# Reading a two-helix binder against a Crp/Fnr family regulator

The target is a Crp/Fnr family transcriptional regulator from Mucilaginibacter.

Target sequence: MSNTSDFLARIPFFYEPEFKAELQEHAKVMSFNKGDVIVRDGQYVKFLPIVIKGAIRVFQQKEDREFLLYYVKAEETCTMSLAAAYFNNKSTSHGVVTEPTEVLIFPAGLIDQWQLKYPSWNRYVMNIFRKRYDELISNFEVTVFEHIDVRVMEYLKSRARNEGSNSVHFSHQQLADELGTTRVVISRILKEFERQQKIKLYRGRIDML

Starting binder sequence: HKKLYKKIKALFKEFFKLMEKNHEDVIKLIFDIAFGDGKIDEDEVKRLIDKQKKMVKIMDETEELTDKLKEKEEKKKD

Predicted complex (target, then binder):
């Protein structure tokens, strides 16, 4: 049994026998290390990944700032890459692997045919777009109606959850950049969280309590 | 049959464009609140909510069409 066959056996959402055969023929499993680039802003998307395990950080960069869009986790694909592939456009985002990651990778050119043939593919695409939409709405509501300190705590919790660890590795400047604020504000907030015993601060590391 | 697939693709395209622009606008609003005068621009929030309602309608229509595709494919195989 191929690695492709093993993955397809574990998931319920691609079910047409003809579609499974195309995935077995055209897709392959590839491994990536932390820091490997899956896609760059301005790149034509020739291949698409579905994550088997690990995570891809998807972000946009404007001037000197990075804007996190989402993480692509197991069973998910990158919606920005998917959209670029469908519409023959360049990627508008960067995708960088954040931990040892395995993906099912396939030629992007196949998805026009799959869209015409396979209801399970169309449902998968709709579901991943809906998931990204729900995440965007949740972030909007938290951000518009809550304090910066709540935003910091939710970011730390989300990062710890995505990395599978109670330890989050950031400098205060990195956290400030991610959240669009200053290092001074972040340092004050983190010290207050530590005083409240919600976190513990170490050099280069924050432990969630 | 083929018209239904094409309609689904057009809805994906419209949804993606709205989602990308909405994400940029949400981030800009966040920065304006955090580093501006701290006041929420209610007209901008309303505009973003209206766009988000349009996105929900597109997703609901796409899901409906996707269900129709599955039903038609199941009937063809019988």
């Amino acid at each position: 049994m191929s690695n492709t066959s093993d993955f397809l056996a574990r998931i319920p959402f691609f079910y047409e026998p003809e579609f499974k055969a195309e995935l077995q023929e055209h897709a392959k499993v590839m491994s990536f290390n932390k820091g490997d680039v899956i896609v760059r802003d301005g790149q034509y998307v020739k291949f698409l990944p579905i994550v088997i395990k690990g995570a891809i950080r998807v972000f946009q960069q404007k001037e000197d700032r990075e804007f996190l869009l989402y993480y692509v986790k197991a069973e998910e694909t990158c919606t920005m890459s998917l959209a670029a592939a469908y519409f023959n456009n360049k990627s508008t985002s960067h995708g960088v692997v954040t931990e040892p990651t395995e993906v099912l990778i396939f030629p992007a050119g196949l998805i026009d045919q799959w869209q015409l043939k396979y209801p399970s593919w169309n449902r998968y695409v709709m579901n991943i777009f809906r998931k990204r939409y729900d995440e965007l709405i949740s972030n909007f509501e938290v951000t518009v109606f809550e304090h910066i300190d709540v935003r910091v705590m939710e970011y730390l919790k989300s990062r710890a959850r995505n990395e599978g660890s109670n330890s989050v590795h950031f400098s205060h400047q990195q956290l400030a950049d991610e959240l669009g604020t200053t290092r001074v504000v972040i340092s004050r907030i983190l010290k207050e969280f530590e005083r409240q015993q919600k976190i513990k601060l170490y050099r280069g590391r924050i432990d969630m309590l | 049959h083929k018209k239904l697939y094409k309609k689904i693709k057009a809805l994906f395209k419209e949804f993606f464009k709205l989602m990308e622009k909405n994400h940029e606008d949400v981030i800009k609003l966040i920065f304006d609140i955090a580093f501006g005068d701290g006041k929420i621009d209610e007209d901008e929030v309303k505009r973003l909510i209206d766009k988000q309602k349009k996105m929900v309608k597109i997703m609901d229509e796409t899901e409906e069409l996707t269900d129709k595709l599955k039903e038609k494919e199941e009937k063809k195989k019988d």

The structures and binding outcomes here are all computed by structure prediction; none has been measured.

## Helix 2, end and middle

Take the starting design as the first baseline, the design each mutant is compared with. Near the end of the binder's helix 2, the mutation K70E swaps a positive side chain for a negative one. How does the mutant compare?

Result: The K70E mutant is predicted to bind more tightly, and it becomes the new baseline. Lys70 rests against the target's Tyr15. Glu70 instead hydrogen-bonds to Tyr15 and forms a salt bridge with the target's Arg123. A likely reason is charge: an acid suits a neighboring arginine, while a lysine would be repelled by it.

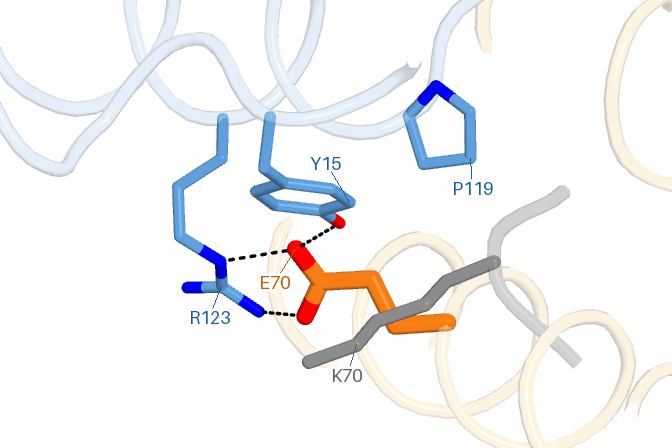
Close-up of K70E, with the old side chain in gray, the new one in orange and the target's Tyr15, Pro119 and Arg123 in blue. The close-ups each come from a single predicted structure, whose polar contacts are dashed; only those that persist from model to model count as bonds in the text.

In the first half of helix 2, I49M replaces a branched nonpolar side chain with a longer, flexible one. What does that do?

Result: Predicted binding is about the same, so the baseline stays as it is. Both Ile49 and Met49 pack against the target's Phe140. The two side chains are both nonpolar, which probably explains why the exchange matters so little here.

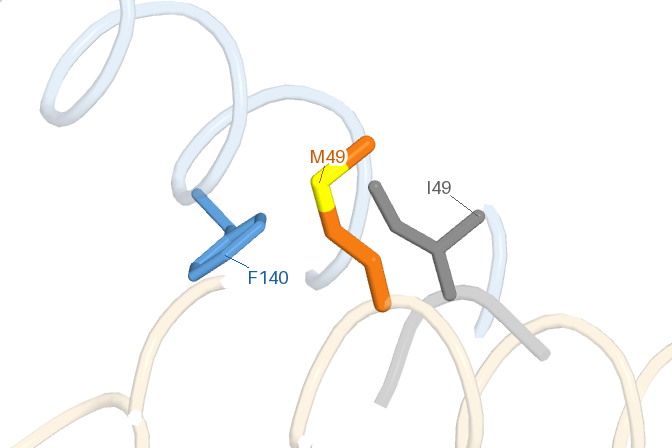
Close-up of I49M beside the target's Phe140.

## Along helix 1

Two mutations now arrive together on helix 1: F16M in its first half and F31Y near its far end. What is the effect of the pair?

Result: This double mutant is predicted to bind more tightly than the baseline and replaces it. Phe16 packs against the target's Tyr86, Phe87 and Phe129; Met16 keeps all three and adds Ala83. At the other position, Phe31 touches Lys62, whereas Tyr31 lies against Phe67. Flexible, nonpolar methionine plausibly fits among these aromatic rings, but the mutations are not tested apart, so neither can claim the gain.

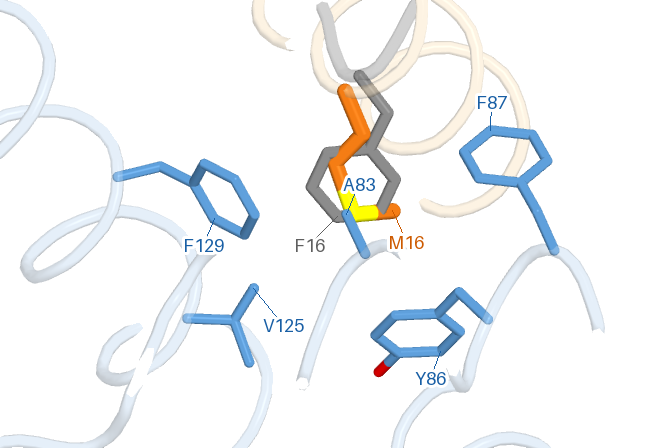
Close-up of F16M with the target's Ala83, Tyr86, Phe87, Val125 and Phe129.

At the start of helix 1, Y5F removes a single hydroxyl group. Does the baseline depend on it?

Result: Apparently not, since the mutant is predicted to bind about as tightly, and the baseline is kept. The side chain of Tyr5 hydrogen-bonds to the backbone of the target's Lys117, and its ring packs on Leu116, Lys117 and Pro119. Phe5 loses the hydrogen bond but keeps that packing and adds Tyr118. The retained aromatic ring may make up for the lost polar contact.

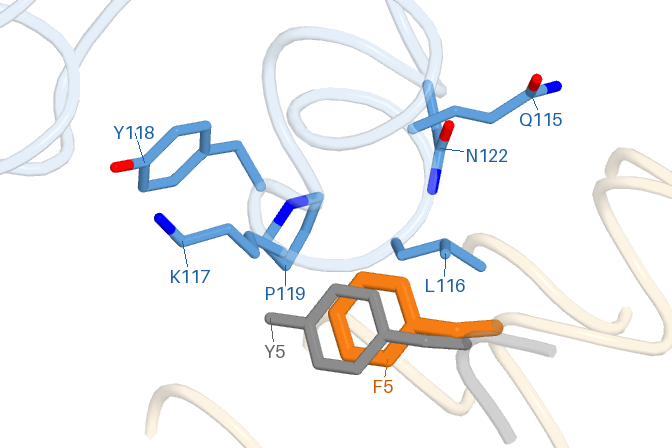
Close-up of Y5F with the target's Gln115, Leu116, Lys117, Tyr118, Pro119 and Asn122.

Two turns further along, F12M trades another aromatic ring for a flexible chain. What follows?

Result: Tighter binding is predicted for F12M, which is carried forward as the baseline. Phe12 packs on the target's Asn122, Val125 and Met126, while Met12 holds on to Val125 and Met126 only. Nearby, the binder's Ile8 picks up Asn122 and its Thr62 reaches Met126. The contacts at position 12 itself do not account for the gain, though these neighboring changes might contribute.

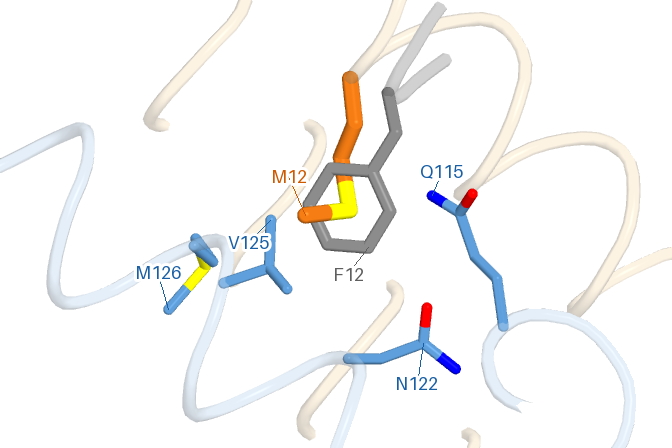
Close-up of F12M with the target's Gln115, Asn122, Val125 and Met126.

Near the far end of helix 1, I33L moves the branch point of a nonpolar side chain. Is the change felt?

Result: Hardly: the mutant is predicted to bind about equally well, and the baseline does not change. Ile33 and Leu33 both pack against the target's His147. They are alike in size and equally nonpolar, a probable reason for the similar outcomes.

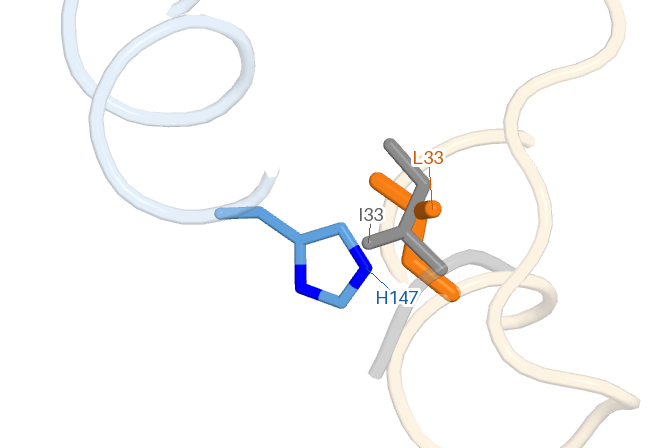
Close-up of I33L beside the target's His147.

## Helix 2, toward its end

In the second half of helix 2, M59L exchanges a flexible side chain for a more compact, branched one. What does the prediction say?

Result: It says that the mutant binds more tightly, so M59L joins the baseline. Met59 packs on the target's Met126 and Arg130. Leu59 gives up Met126 but stays against Arg130, and the binder's backbone at this position now hydrogen-bonds to that arginine. The added hydrogen bond may help, although it is not a direct property of the leucine side chain.

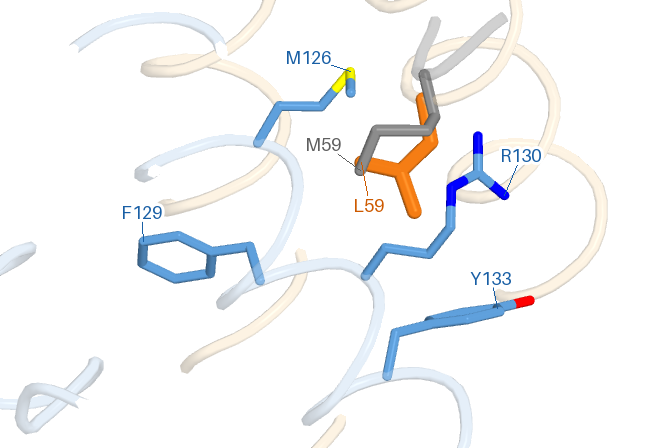
Close-up of M59L with the target's Met126, Phe129, Arg130 and Tyr133.

Position 70 returns, this time with E70G, which removes the side chain altogether. What becomes of the mutant?

Result: It is predicted to bind much more weakly, and the baseline is retained. Glu70 forms a salt bridge with the target's Arg123; Gly70 leaves only a slight contact with Pro119. Glycine has no charged group to offer the arginine, which is a likely part of the loss.

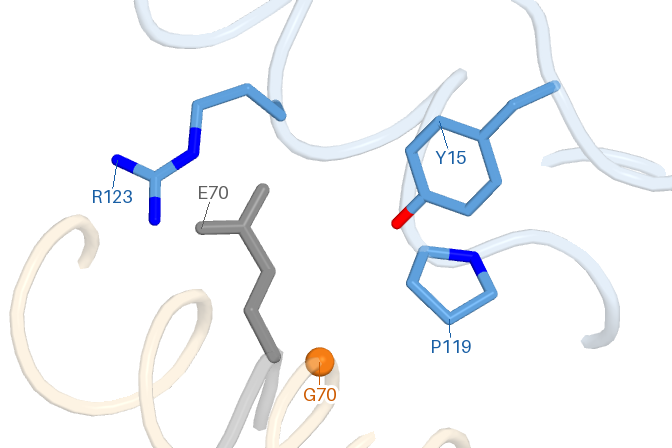
Close-up of E70G with the target's Tyr15, Pro119 and Arg123.

## The far end of helix 1

At the last stretch of helix 1, F35Y adds a hydroxyl group to an aromatic ring. Does it matter?

Result: No real difference in binding is predicted, and the baseline carries on unaltered. Phe35 makes no lasting contact with the target, and Tyr35 manages only a light touch on Arg65. A side chain so little engaged probably has little influence on binding.

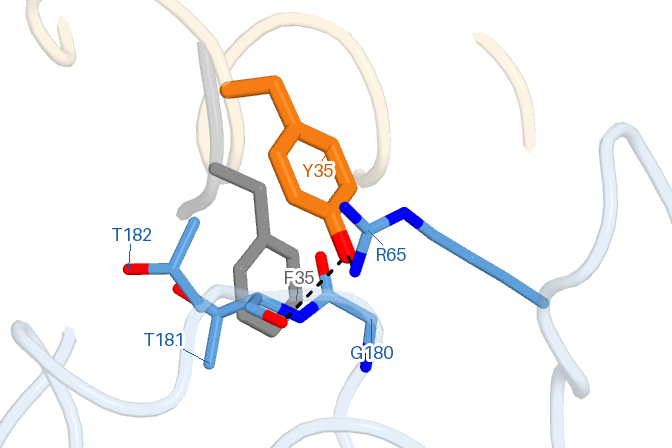
Close-up of F35Y with the target's Arg65, Gly180, Thr181 and Thr182, the old binder laid onto the new pose.

Slightly earlier on the same helix, I30L and Y31Q are made together. One reshapes a nonpolar side chain; the other replaces an aromatic ring with an amide. How does this double mutant fare?

Result: About level with the baseline in predicted binding, so it is not carried forward. Leu30 packs on the target's Thr143 just as Ile30 does, and Gln31 keeps Tyr31's contact with Phe67. The preserved contacts fit the flat outcome, but a small gain from one mutation could be hiding a small loss from the other.

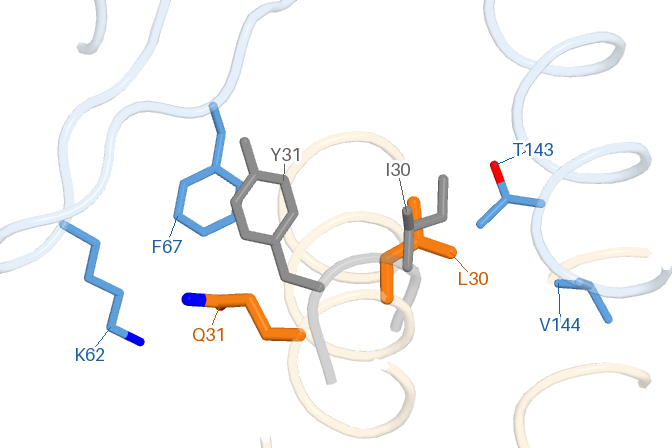
Close-up of I30L and Y31Q with the target's Lys62, Phe67, Thr143 and Val144, the old binder laid onto the new pose.

## Across both helices

Toward the end of helix 2, T66Q lengthens a small polar side chain. Is the extra reach useful?

Result: Not detectably, as predicted binding is about the same and the baseline stands. Thr66 packs on the target's Arg123. Gln66 keeps that contact, adds Met126, and its side chain hydrogen-bonds to the backbone of Pro119. Why these additions bring no predicted gain is not clear from the contacts.

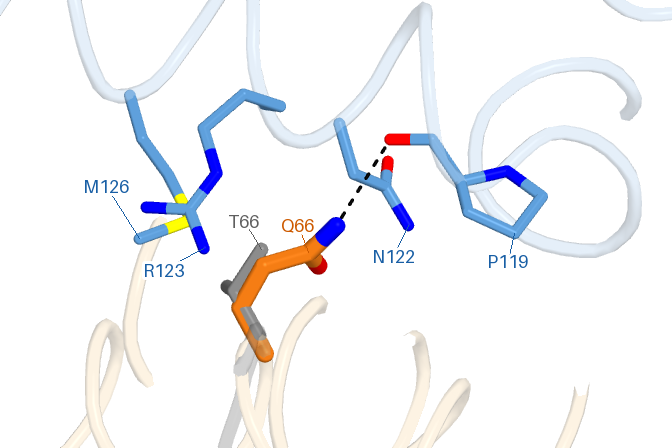
Close-up of T66Q with the target's Pro119, Asn122, Arg123 and Met126.

In the middle of helix 1, M19H replaces a flexible nonpolar side chain with a polar aromatic ring. Which way does binding go?

Result: Neither way, to any clear extent; the mutant is predicted to match the baseline, which remains in place. Met19 packs on the target's Phe129, Arg132 and Tyr133. His19 loses Arg132, keeps the other two, adds Thr79 and Met80, and hydrogen-bonds to Tyr133. The new contacts may offset the lost one.

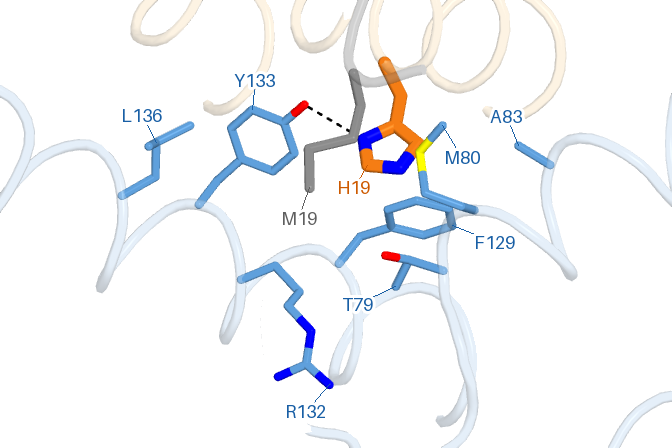
Close-up of M19H with the target's Thr79, Met80, Ala83, Phe129, Arg132, Tyr133 and Leu136.

Early in helix 2, L48D puts a negative charge where a nonpolar side chain was. What is the consequence?

Result: Much weaker binding is predicted, and the baseline is left as it was. Leu48 packs against the target's Phe140, while Asp48 only grazes it. A charged side chain is a poor partner for a nonpolar aromatic ring, which probably explains much of the drop.

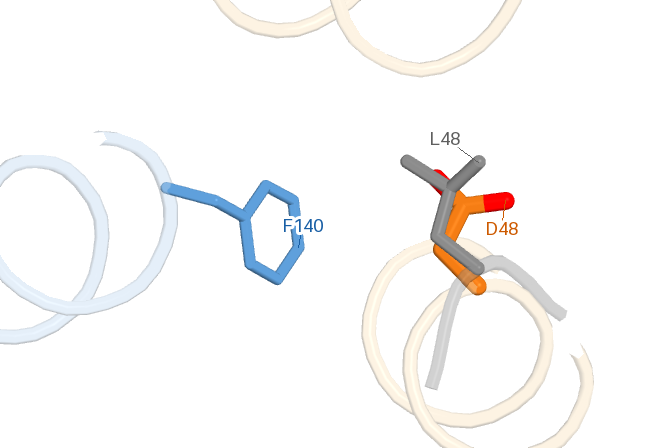
Close-up of L48D beside the target's Phe140.

Position 70 comes up again with E70S, which leaves a small, polar, uncharged side chain. Can it stand in for glutamate?

Result: The prediction is that it cannot: the mutant binds much more weakly, and the baseline holds. Glu70's salt bridge with the target's Arg123 disappears, leaving Ser70 with faint contacts to Pro119 and Arg123. Being polar seems not to be enough without the negative charge.

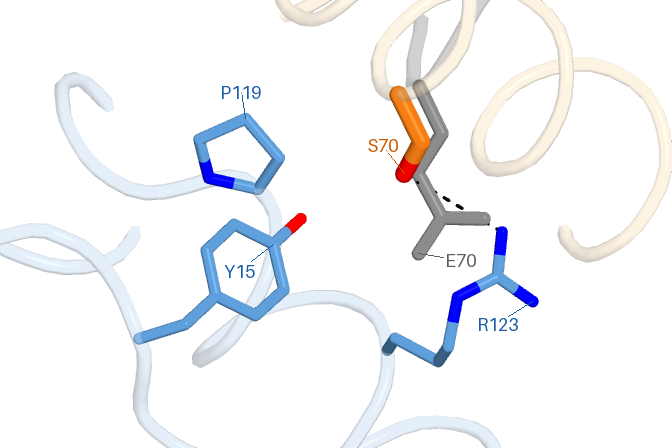
Close-up of E70S with the target's Tyr15, Pro119 and Arg123.

Back in helix 1, I27V trims a nonpolar side chain by one carbon. Is the loss noticeable?

Result: Predicted binding barely shifts, and the baseline is kept. Ile27 and Val27 both pack on the target's Phe67. Valine is only slightly smaller and just as nonpolar, so a similar outcome is reasonable.

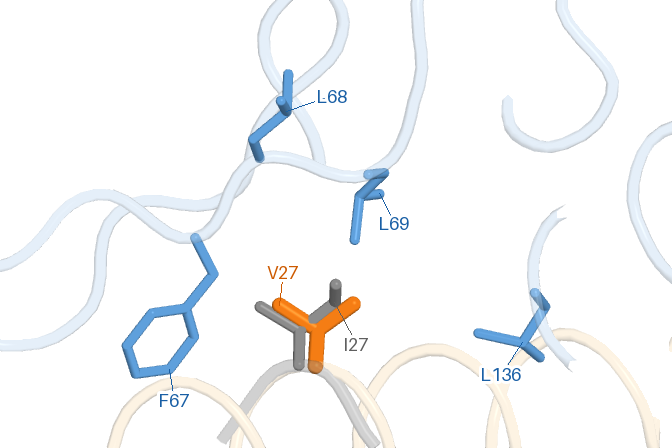
Close-up of I27V with the target's Phe67, Leu68, Leu69 and Leu136.

E70W tries a large aromatic side chain at position 70. Can added bulk take the place of charge?

Result: Binding is predicted to be much weaker, so the baseline is unchanged. Trp70 packs on the target's Tyr15 and Pro119, but the salt bridge from Glu70 to Arg123 is gone. Tyr5, on the binder's other helix, also loses its contacts with Lys117. Packing by an uncharged ring probably cannot replace the charge pairing.

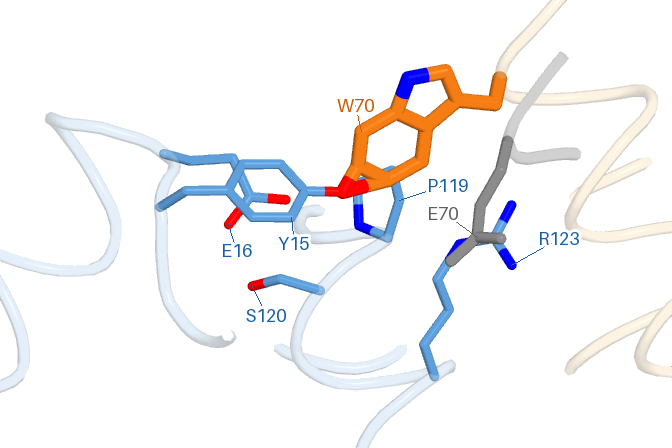
Close-up of E70W with the target's Tyr15, Glu16, Pro119, Ser120 and Arg123.

At position 12 of helix 1, M12W brings in a ring larger than the original phenylalanine. How does it compare with methionine?

Result: As an equal, roughly: predicted binding is about the same, and the baseline keeps Met12. Met12 packs on the target's Met126 and Phe129. Trp12 loses Met126 but keeps Phe129 and adds Tyr86, Gln115, Asn122 and Val125. Meanwhile the binder's Met16 loses Tyr86 and Phe87, which may cancel the benefit of the wider contact.

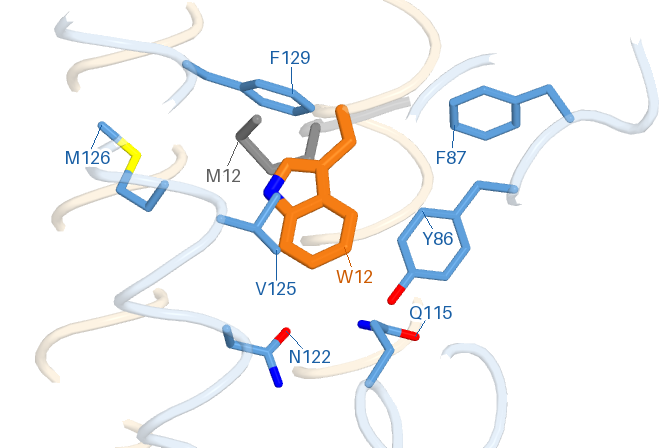
Close-up of M12W with the target's Tyr86, Phe87, Gln115, Asn122, Val125, Met126 and Phe129.

In the first half of helix 2, Q52M turns a polar side chain into a nonpolar one of similar length. What results?

Result: The mutant is predicted to bind more tightly and becomes the baseline. At Gln52, the binder's backbone hydrogen-bonds to the target's Tyr133, and the residue packs on Tyr133 and Ile137. Met52 lacks that hydrogen bond but keeps the packing and adds Phe140. Nonpolar methionine likely suits this largely nonpolar surface better than glutamine does.

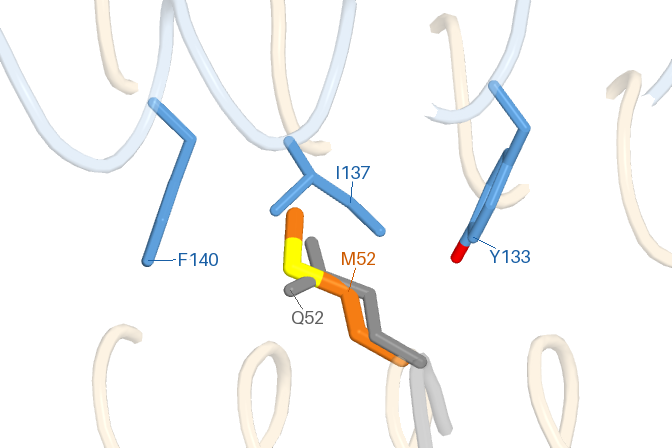
Close-up of Q52M with the target's Tyr133, Ile137 and Phe140.

## The finished interface

The last baseline is the best design overall. It carries F12M, F16M, F31Y, Q52M, M59L and K70E, and is predicted to bind much more tightly than the starting design.

Final binder sequence: HKKLYKKIKALMKEFMKLMEKNHEDVIKLIYDIAFGDGKIDEDEVKRLIDKMKKMVKILDETEELTDKLEEKEEKKKD

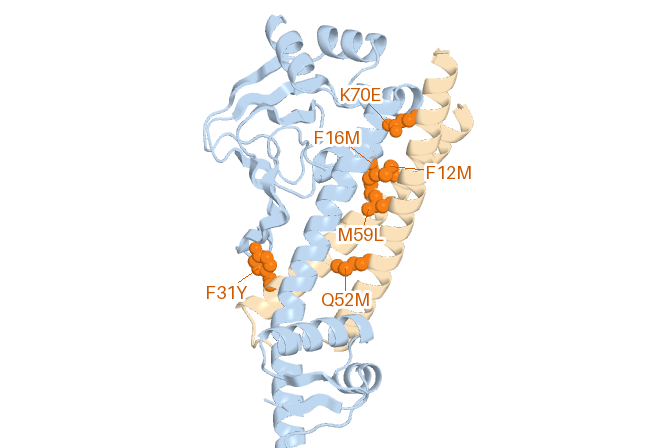
The whole final complex, with the target in pale blue, the binder in pale orange and the side chains that differ from the start as orange spheres.

## What this target wants from a binder

The predictions favor a two-helix binder that pairs nonpolar packing with well-placed acids. The clearest lesson is at position 70, where glutamate facing the target's Arg123 outranks lysine, glycine, serine and tryptophan. Asp67 and Glu63 also form salt bridges with Arg123 in the final model, and Glu63 and Asp60 do so with Arg130, but those acids are never varied.

Around the target's Phe140, nonpolar side chains are favored. Position 48 should avoid aspartate, position 49 accepts isoleucine or methionine, and position 52 prefers methionine to glutamine. Leucine is favored over methionine at position 59, beside Arg130.

On helix 1, position 12 favors methionine over phenylalanine, with tryptophan about equal to methionine. Methionine at 16 and tyrosine at 31 are favored as a pair, so their separate worth is unknown. Position 5 keeps its predicted binding with either tyrosine or phenylalanine, and positions 27 and 33 tolerate small changes among nonpolar side chains. Above all, the predictions warn against losing the acid at 70 or burying a charge against Phe140.